# Nanobody mutations against an Actinomycetes carrier domain

The target is a carrier domain-containing protein from Actinomycetes, with the sequence: MSTAPADVEQTIREFLTRVEKLPEALTPDLPLYADGIGLDSLETAELSAILEDDHGTDPFQGDELPQTVGDILSFYAA

The starting nanobody, numbered sequentially along the chain rather than by an antibody scheme, is: EVQLVESGGGLVQPGGSLRLSCAASGRTFSIDENGWFRQAPGKGRELVASIKASDGSTYYPDSVEGRFTISRDNAKRMVYLQMNSLRAEDTAVYYCAAIVRVSEDYYSPYWGQGTQVTVSS

All structures here are models, and each gain or loss in binding is a computed judgment, not a measurement.

Design 1. Y107H, made in the starting nanobody, is computed to be unfavorable. Tyr107 lies in CDR3 and rests against the target's Tyr33, Asp40, Ser41 and Thr44, where a loop runs into a helix. With histidine there, the model cannot place the nanobody reliably, so the new contacts are unknown. Histidine keeps a flat ring but is smaller and more polar, and it probably covers this patch less well. The starting nanobody remains the current lead.

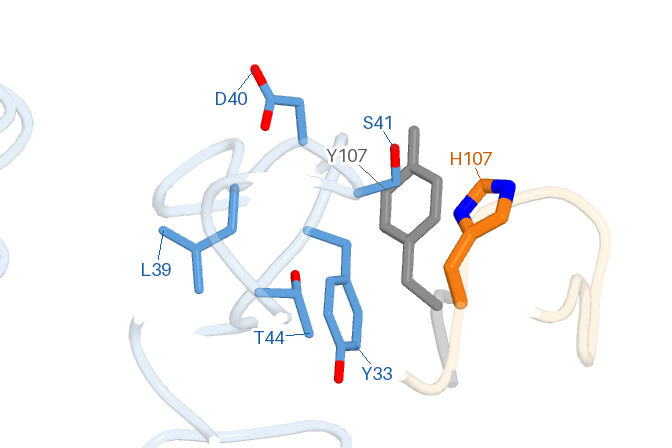
Y107H beside target Tyr33, Leu39, Asp40, Ser41 and Thr44, with the old side chain in gray, the new one in orange and the target's residues in blue. Here and below, any dashes link polar atoms that lie close in one sampled model; the text counts only contacts that most of the models share.

Design 2. S50N gives a poorer predicted binder than the current lead. Ser50, in CDR2, sits against the target's Leu42, which the nanobody's framework Leu47 also touches. The asparagine variant has no dependable binding geometry. A leucine side chain offers no hydrogen-bonding partner to an amide, and the added bulk may be hard to fit beside it. Ser50 is kept.

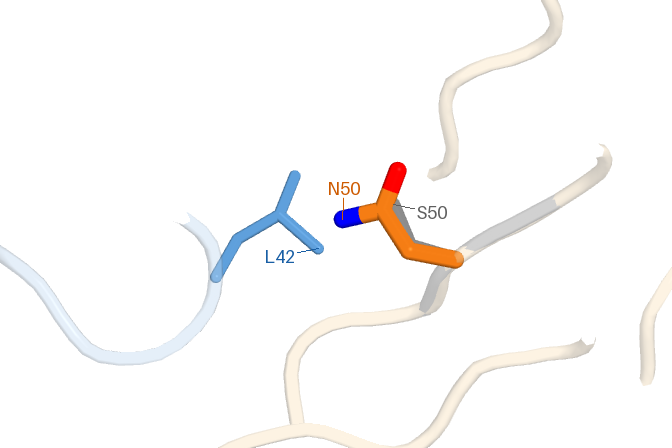
S50N near target Leu42, with the variant laid onto the earlier design's pose.

Design 3. With I99L, the modelled interface deteriorates. Ile99 of CDR3 lies against Ser41 and Ala45 on the target helix, whereas the leucine variant does not settle into a trustworthy complex. The two side chains have the same size and similar hydrophobicity, but isoleucine branches next to the backbone and leucine one carbon farther out. This suggests that shape matters against such small target residues. The mutation is dropped.

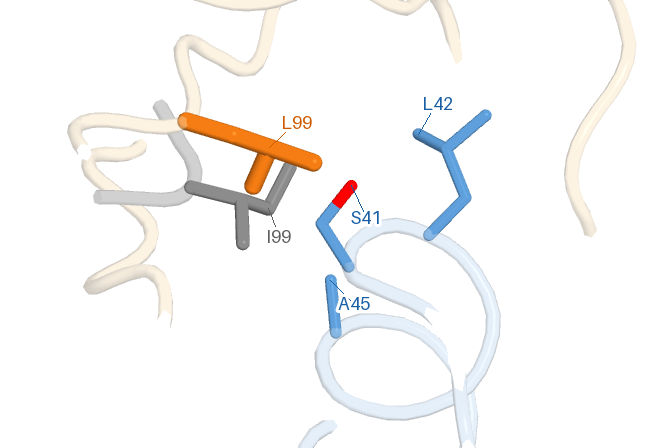
I99L with target Ser41, Leu42 and Ala45.

Design 4. E33V is expected to enhance affinity by a large margin. In CDR1, Glu33 donates no nonpolar branch to the interface but makes a hydrogen bond to the target's Ser41; Val33 only grazes Ser41 and Leu42. Elsewhere, the nanobody's Pro109 loses its backbone hydrogen bond to target Gln61. Contacts alone therefore do not explain the gain. One plausible reading is that holding a carboxylate beside Leu42, on an acidic target, costs more than its hydrogen bond repays, while valine brings no charge to strip of water. This design becomes the current lead, and Val33 is carried forward.

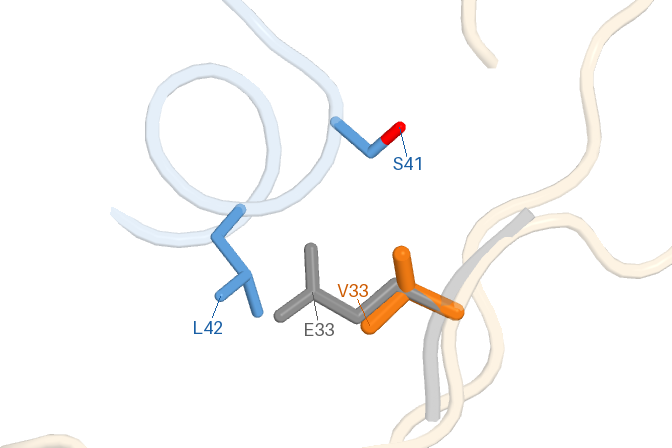
E33V next to target Ser41 and Leu42.

Design 5. I99P, added to the Val33 lead, is computed to be strongly unfavorable. The isoleucine's fit against target Ser41 and Ala45 gives way to a complex too uncertain to interpret. Proline has a shorter reach, lacks a backbone NH and restricts the chain, so it may both remove packing and distort the base of CDR3. Together with the leucine result, this suggests that being nonpolar is not enough at position 99. Ile99 stays.

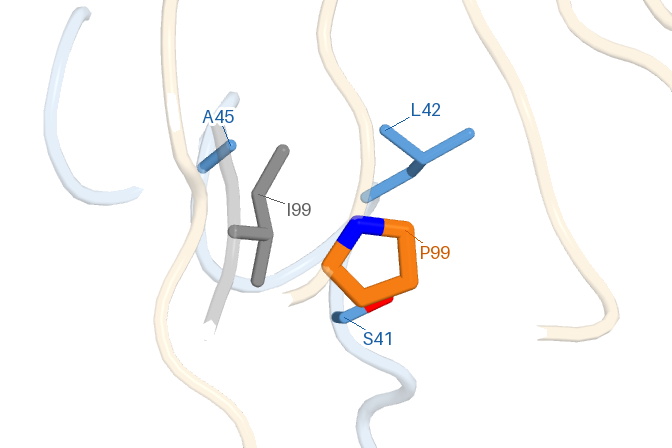
I99P alongside target Ser41, Leu42 and Ala45.

Design 6. F29S+V33E makes a poorer predicted binder than the current lead. Both mutations are in CDR1, and neither phenylalanine nor serine at position 29 keeps a consistent contact with the target. Glu33 gives up valine's light touch on target Ser41 and Leu42 and restores the hydrogen bond to Ser41. The decline agrees with the preference for valine in design 4, although losing Phe29 could also affect the loop's shape. Neither mutation is retained.

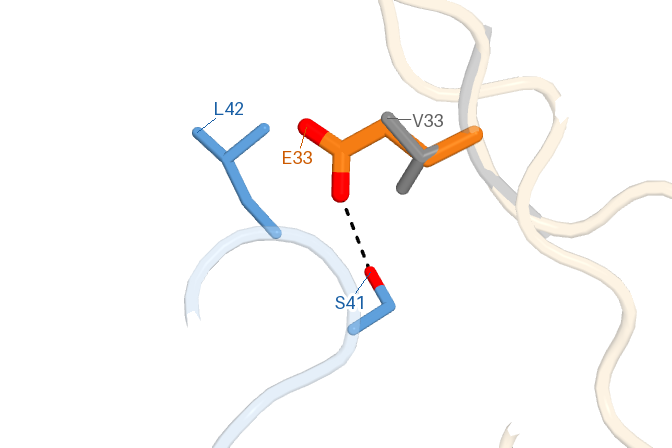
V33E with target Ser41 and Leu42.

Design 7. The modelled interface deteriorates sharply with D105W+P109Q. In the current lead's CDR3, Asp105 just brushes the target's Tyr33, while Pro109 sits against target Ala45 and Phe60. The double mutant cannot be positioned with confidence. Glutamine replaces a rigid, nonpolar ring with a flexible, polar chain at a hydrophobic spot, and tryptophan adds considerable bulk at the edge of the site. Either could be responsible, and both are discarded.

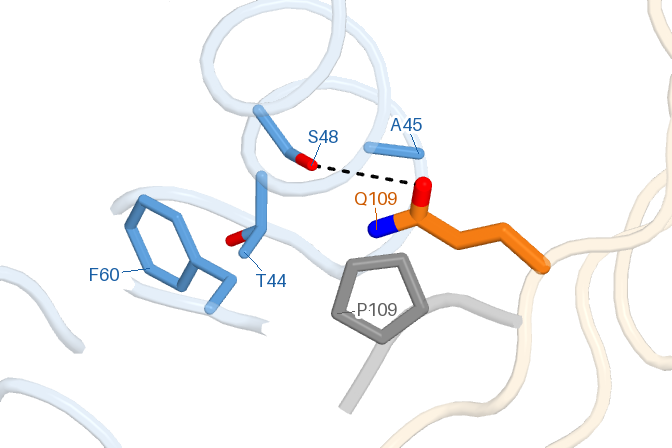
P109Q among target Thr44, Ala45, Ser48 and Phe60.

Design 8. I99L+Y107D is expected to reduce affinity greatly. It alters two CDR3 residues that meet at the target's Ser41: Ile99 also touches target Ala45, and Tyr107 extends over target Tyr33, Asp40 and Thr44. No reliable arrangement emerges for the variant. Aspartate removes the aromatic surface and would put a negative charge near Asp40, which is likely a poor match. Leucine was already unfavorable in design 3, however, so the loss cannot be assigned to Asp107 alone. The current lead is unchanged.

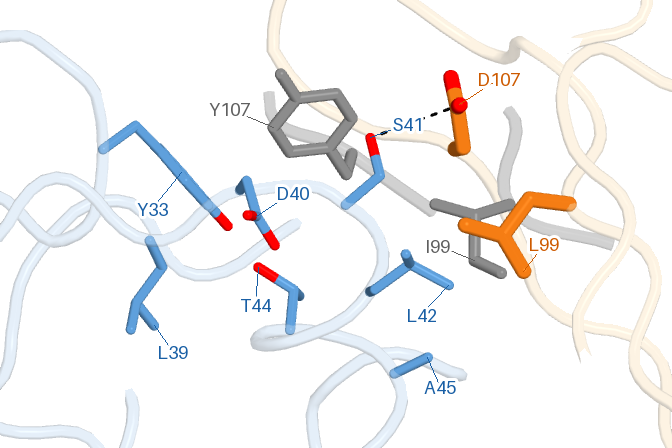
Y107D and I99L with target Tyr33, Leu39, Asp40, Ser41, Leu42, Thr44 and Ala45.

Design 9. S50Y yields a much poorer predicted binder. Tyr50 touches the target's Leu42 just as Ser50 does, and the nanobody's Pro109 even picks up contacts with target Thr44 and Ser48. Nothing in these contacts accounts for the drop. Since asparagine also fares badly here, the simplest inference is that the space beside Leu42 suits a small side chain, and that a larger one strains the fit. The current lead keeps its serine.

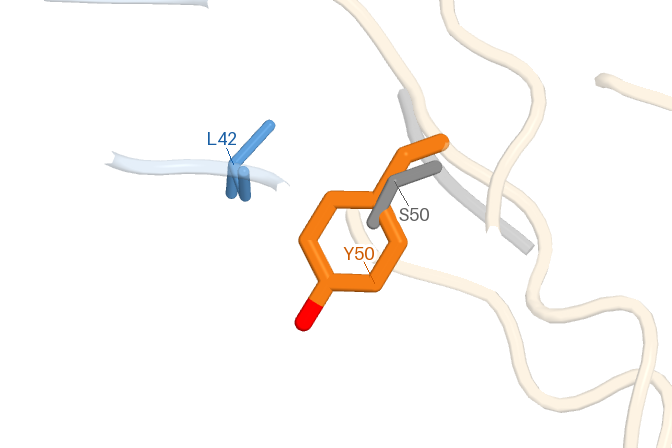
S50Y against target Leu42.

Design 10. Y107H, this time on the Val33 lead, is computed to be highly unfavorable. As in design 1, tyrosine's contacts with target Tyr33, Asp40, Ser41 and Thr44 are replaced by an uncertain placement of the nanobody. The better CDR1 evidently does not compensate. Histidine loses in both backgrounds, which supports the idea that this patch favors the larger ring. Tyr107 is retained.

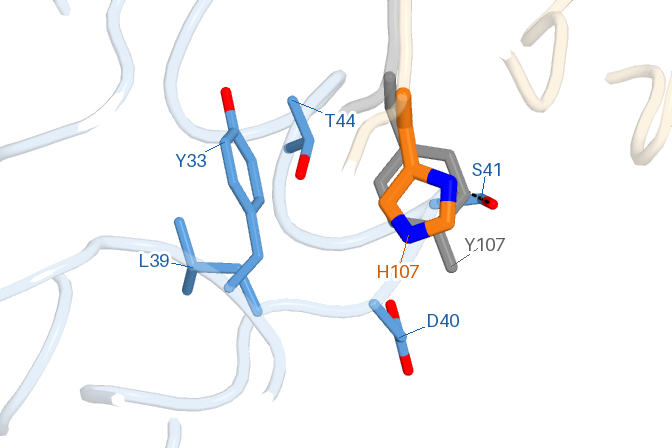
Y107H in the Val33 background, with target Tyr33, Leu39, Asp40, Ser41 and Thr44.

Design 11. S50Y+D105S is expected to reduce affinity substantially. Tyr50 again lies against the target's Leu42, and Ser105, like the aspartate it replaces, only skims target Tyr33. The nanobody's Pro109 regains its backbone hydrogen bond to target Gln61, so the contacts once more give no reason for the decline. S50Y causes a large loss by itself in design 9 and is the likely cause here. D105S does not rescue it, and its own effect remains unknown. Neither is carried forward.

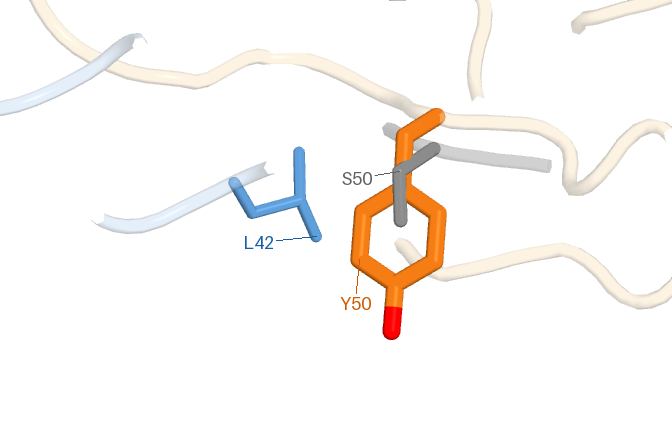
S50Y beside target Leu42, as modelled in the double mutant.

Design 12. With I99P+S108L, the modelled interface deteriorates severely. In the current lead, Ile99 meets target Ser41 and Ala45, and Ser108, farther along CDR3, meets target Leu65. The variant's complex is too poorly defined to read contacts from. Leucine might seem a natural partner for Leu65, but Pro99 alone is enough for a large loss in design 5, so this pair says little about position 108. Both mutations are set aside.

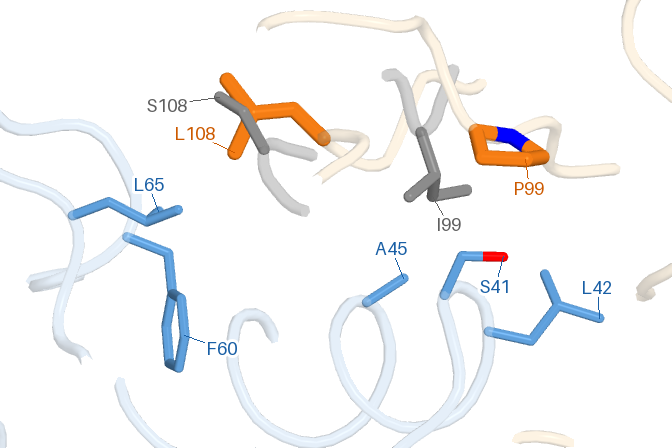
S108L and I99P with target Ser41, Leu42, Ala45, Phe60 and Leu65.

Design 13. D32E produces a far poorer predicted binder than the current lead. Asp32, in CDR1, lies against the target's Ser41 and forms a hydrogen bond with it. With glutamate, the model finds no convincing placement. The charge is the same and the side chain is only one methylene longer, which suggests that the interaction depends on the short reach of aspartate. Asp32 stays.

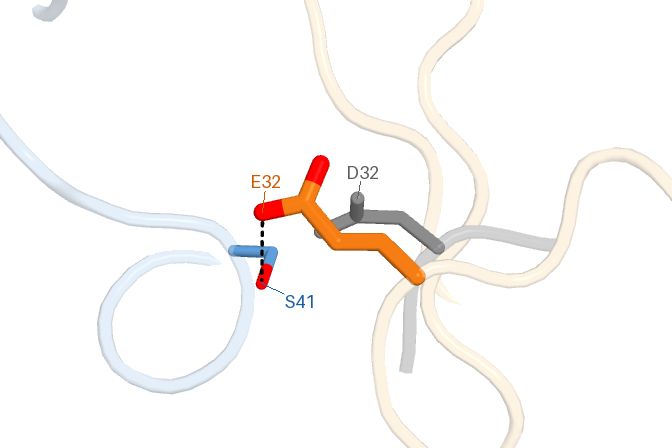
D32E next to target Ser41.

Design 14. I99L, now alone on the Val33 lead, is computed to be very unfavorable. Isoleucine's packing on target Ser41 and Ala45 again gives way to an unreliable complex. This repeats the direction of design 3 and shows that leucine could by itself account for a large loss like that of design 8. The position of isoleucine's branch appears to matter in either background, and the current lead stands.

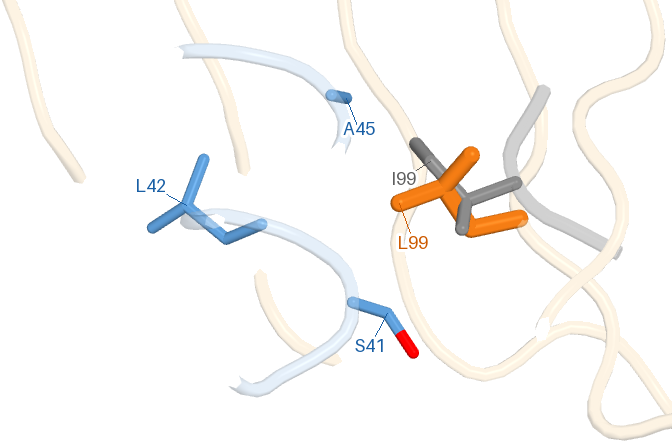
I99L in the Val33 background, with target Ser41, Leu42 and Ala45.

Design 15. The modelled interface improves with R101P+S108K, both in CDR3. Position 101 has no lasting target contact as either arginine or proline. Lys108 keeps the serine's contact with target Leu65 and adds a hydrogen bond to the backbone of target Phe60. Elsewhere, the nanobody's Arg45 now packs against target Asp53, and its Pro109 recovers the backbone hydrogen bond to target Gln61. Lysine plausibly suits the site because its long aliphatic stem can lie along Leu65 while its amine reaches a backbone carbonyl. Proline may help by stiffening the loop, and the two contributions cannot be separated. Both mutations join Val33 in the current lead.

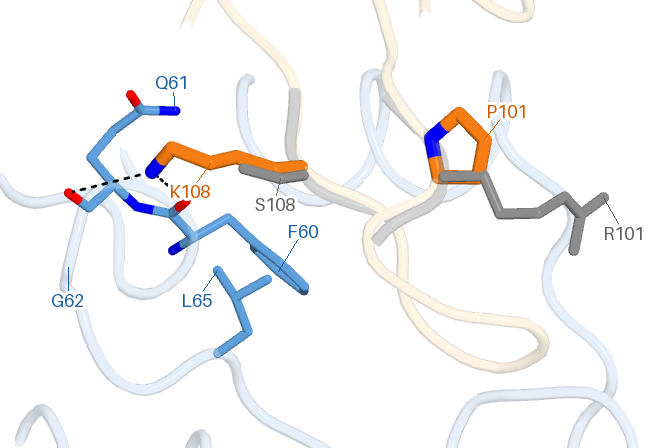
S108K and R101P with target Phe60, Gln61, Gly62 and Leu65.

Design 16. Y106S is expected to enhance affinity over the current lead. Tyr106, in CDR3, touches the target's Tyr33 and Gln67 and hydrogen-bonds to Gln67, while Ser106 keeps only the Tyr33 contact. The gain thus comes with less contact and is not explained by it. A smaller side chain may let the loop settle more easily between these target loops, but that is conjecture. Ser106 is carried forward.

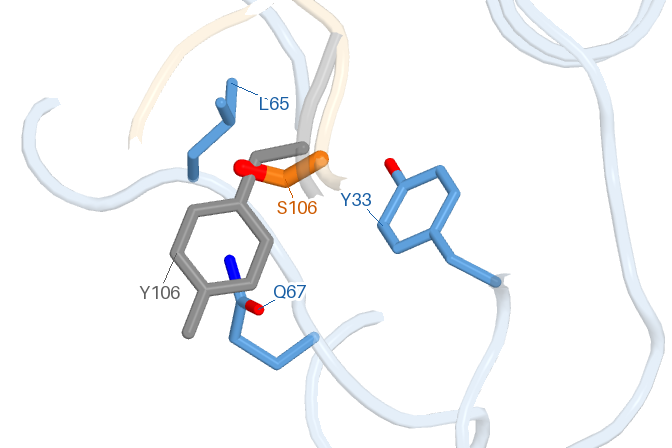
Y106S with target Tyr33, Leu65 and Gln67.

The best design overall is design 16, which carries E33V+R101P+Y106S+S108K. It is a far better predicted binder than the starting nanobody, and its interface is modelled with confidence. Its sequence is: EVQLVESGGGLVQPGGSLRLSCAASGRTFSIDVNGWFRQAPGKGRELVASIKASDGSTYYPDSVEGRFTISRDNAKRMVYLQMNSLRAEDTAVYYCAAIVPVSEDSYKPYWGQGTQVTVSS

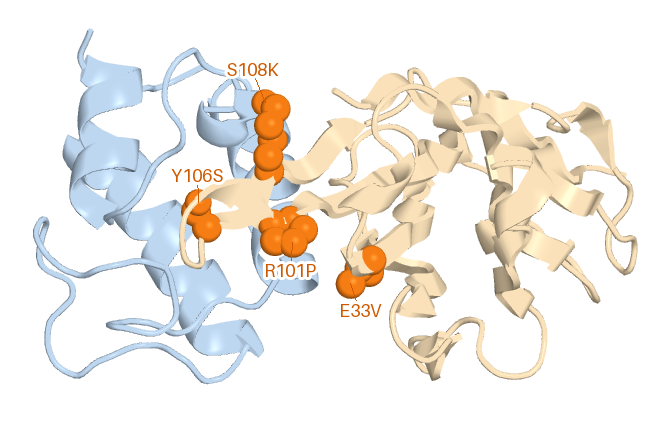
The whole final complex, with the target in pale blue, the nanobody in pale orange and the side chains that differ from the start as orange spheres.

The predictions favor a binder that fits closely around the target helix beginning at Ser41. On the nanobody, this means a short hydrogen-bond acceptor, Asp32, for target Ser41; a beta-branched Ile99 against target Ser41 and Ala45; and a large aromatic Tyr107 over target Tyr33, Asp40, Ser41 and Thr44. Beside target Leu42, they favor a small Ser50 and an uncharged Val33.

Toward the target's Phe60 and Leu65, the favored design uses Pro109 for packing and a backbone hydrogen bond to target Gln61, Val102 for nonpolar contact with Leu65, and Lys108, introduced together with Pro101, to reach the Phe60 backbone. A small residue is preferred at nanobody position 106. The framework supplies the rest: Arg45 forms salt bridges with target Glu52 and Asp53, Phe37 and Leu47 cover the helix, and Trp111 rests on target Ala45 and Ala49 while hydrogen-bonding to Ser48. These framework residues were never varied, so their roles rest on the modelled contacts alone.

The predictions argue against glutamate at nanobody positions 32 and 33, larger side chains at 50, leucine or proline at 99, and histidine or, less certainly, aspartate at 107. They also caution against keeping a residue only for its hydrogen bond, since giving one up at position 33 and at position 106 accompanies better computed binding.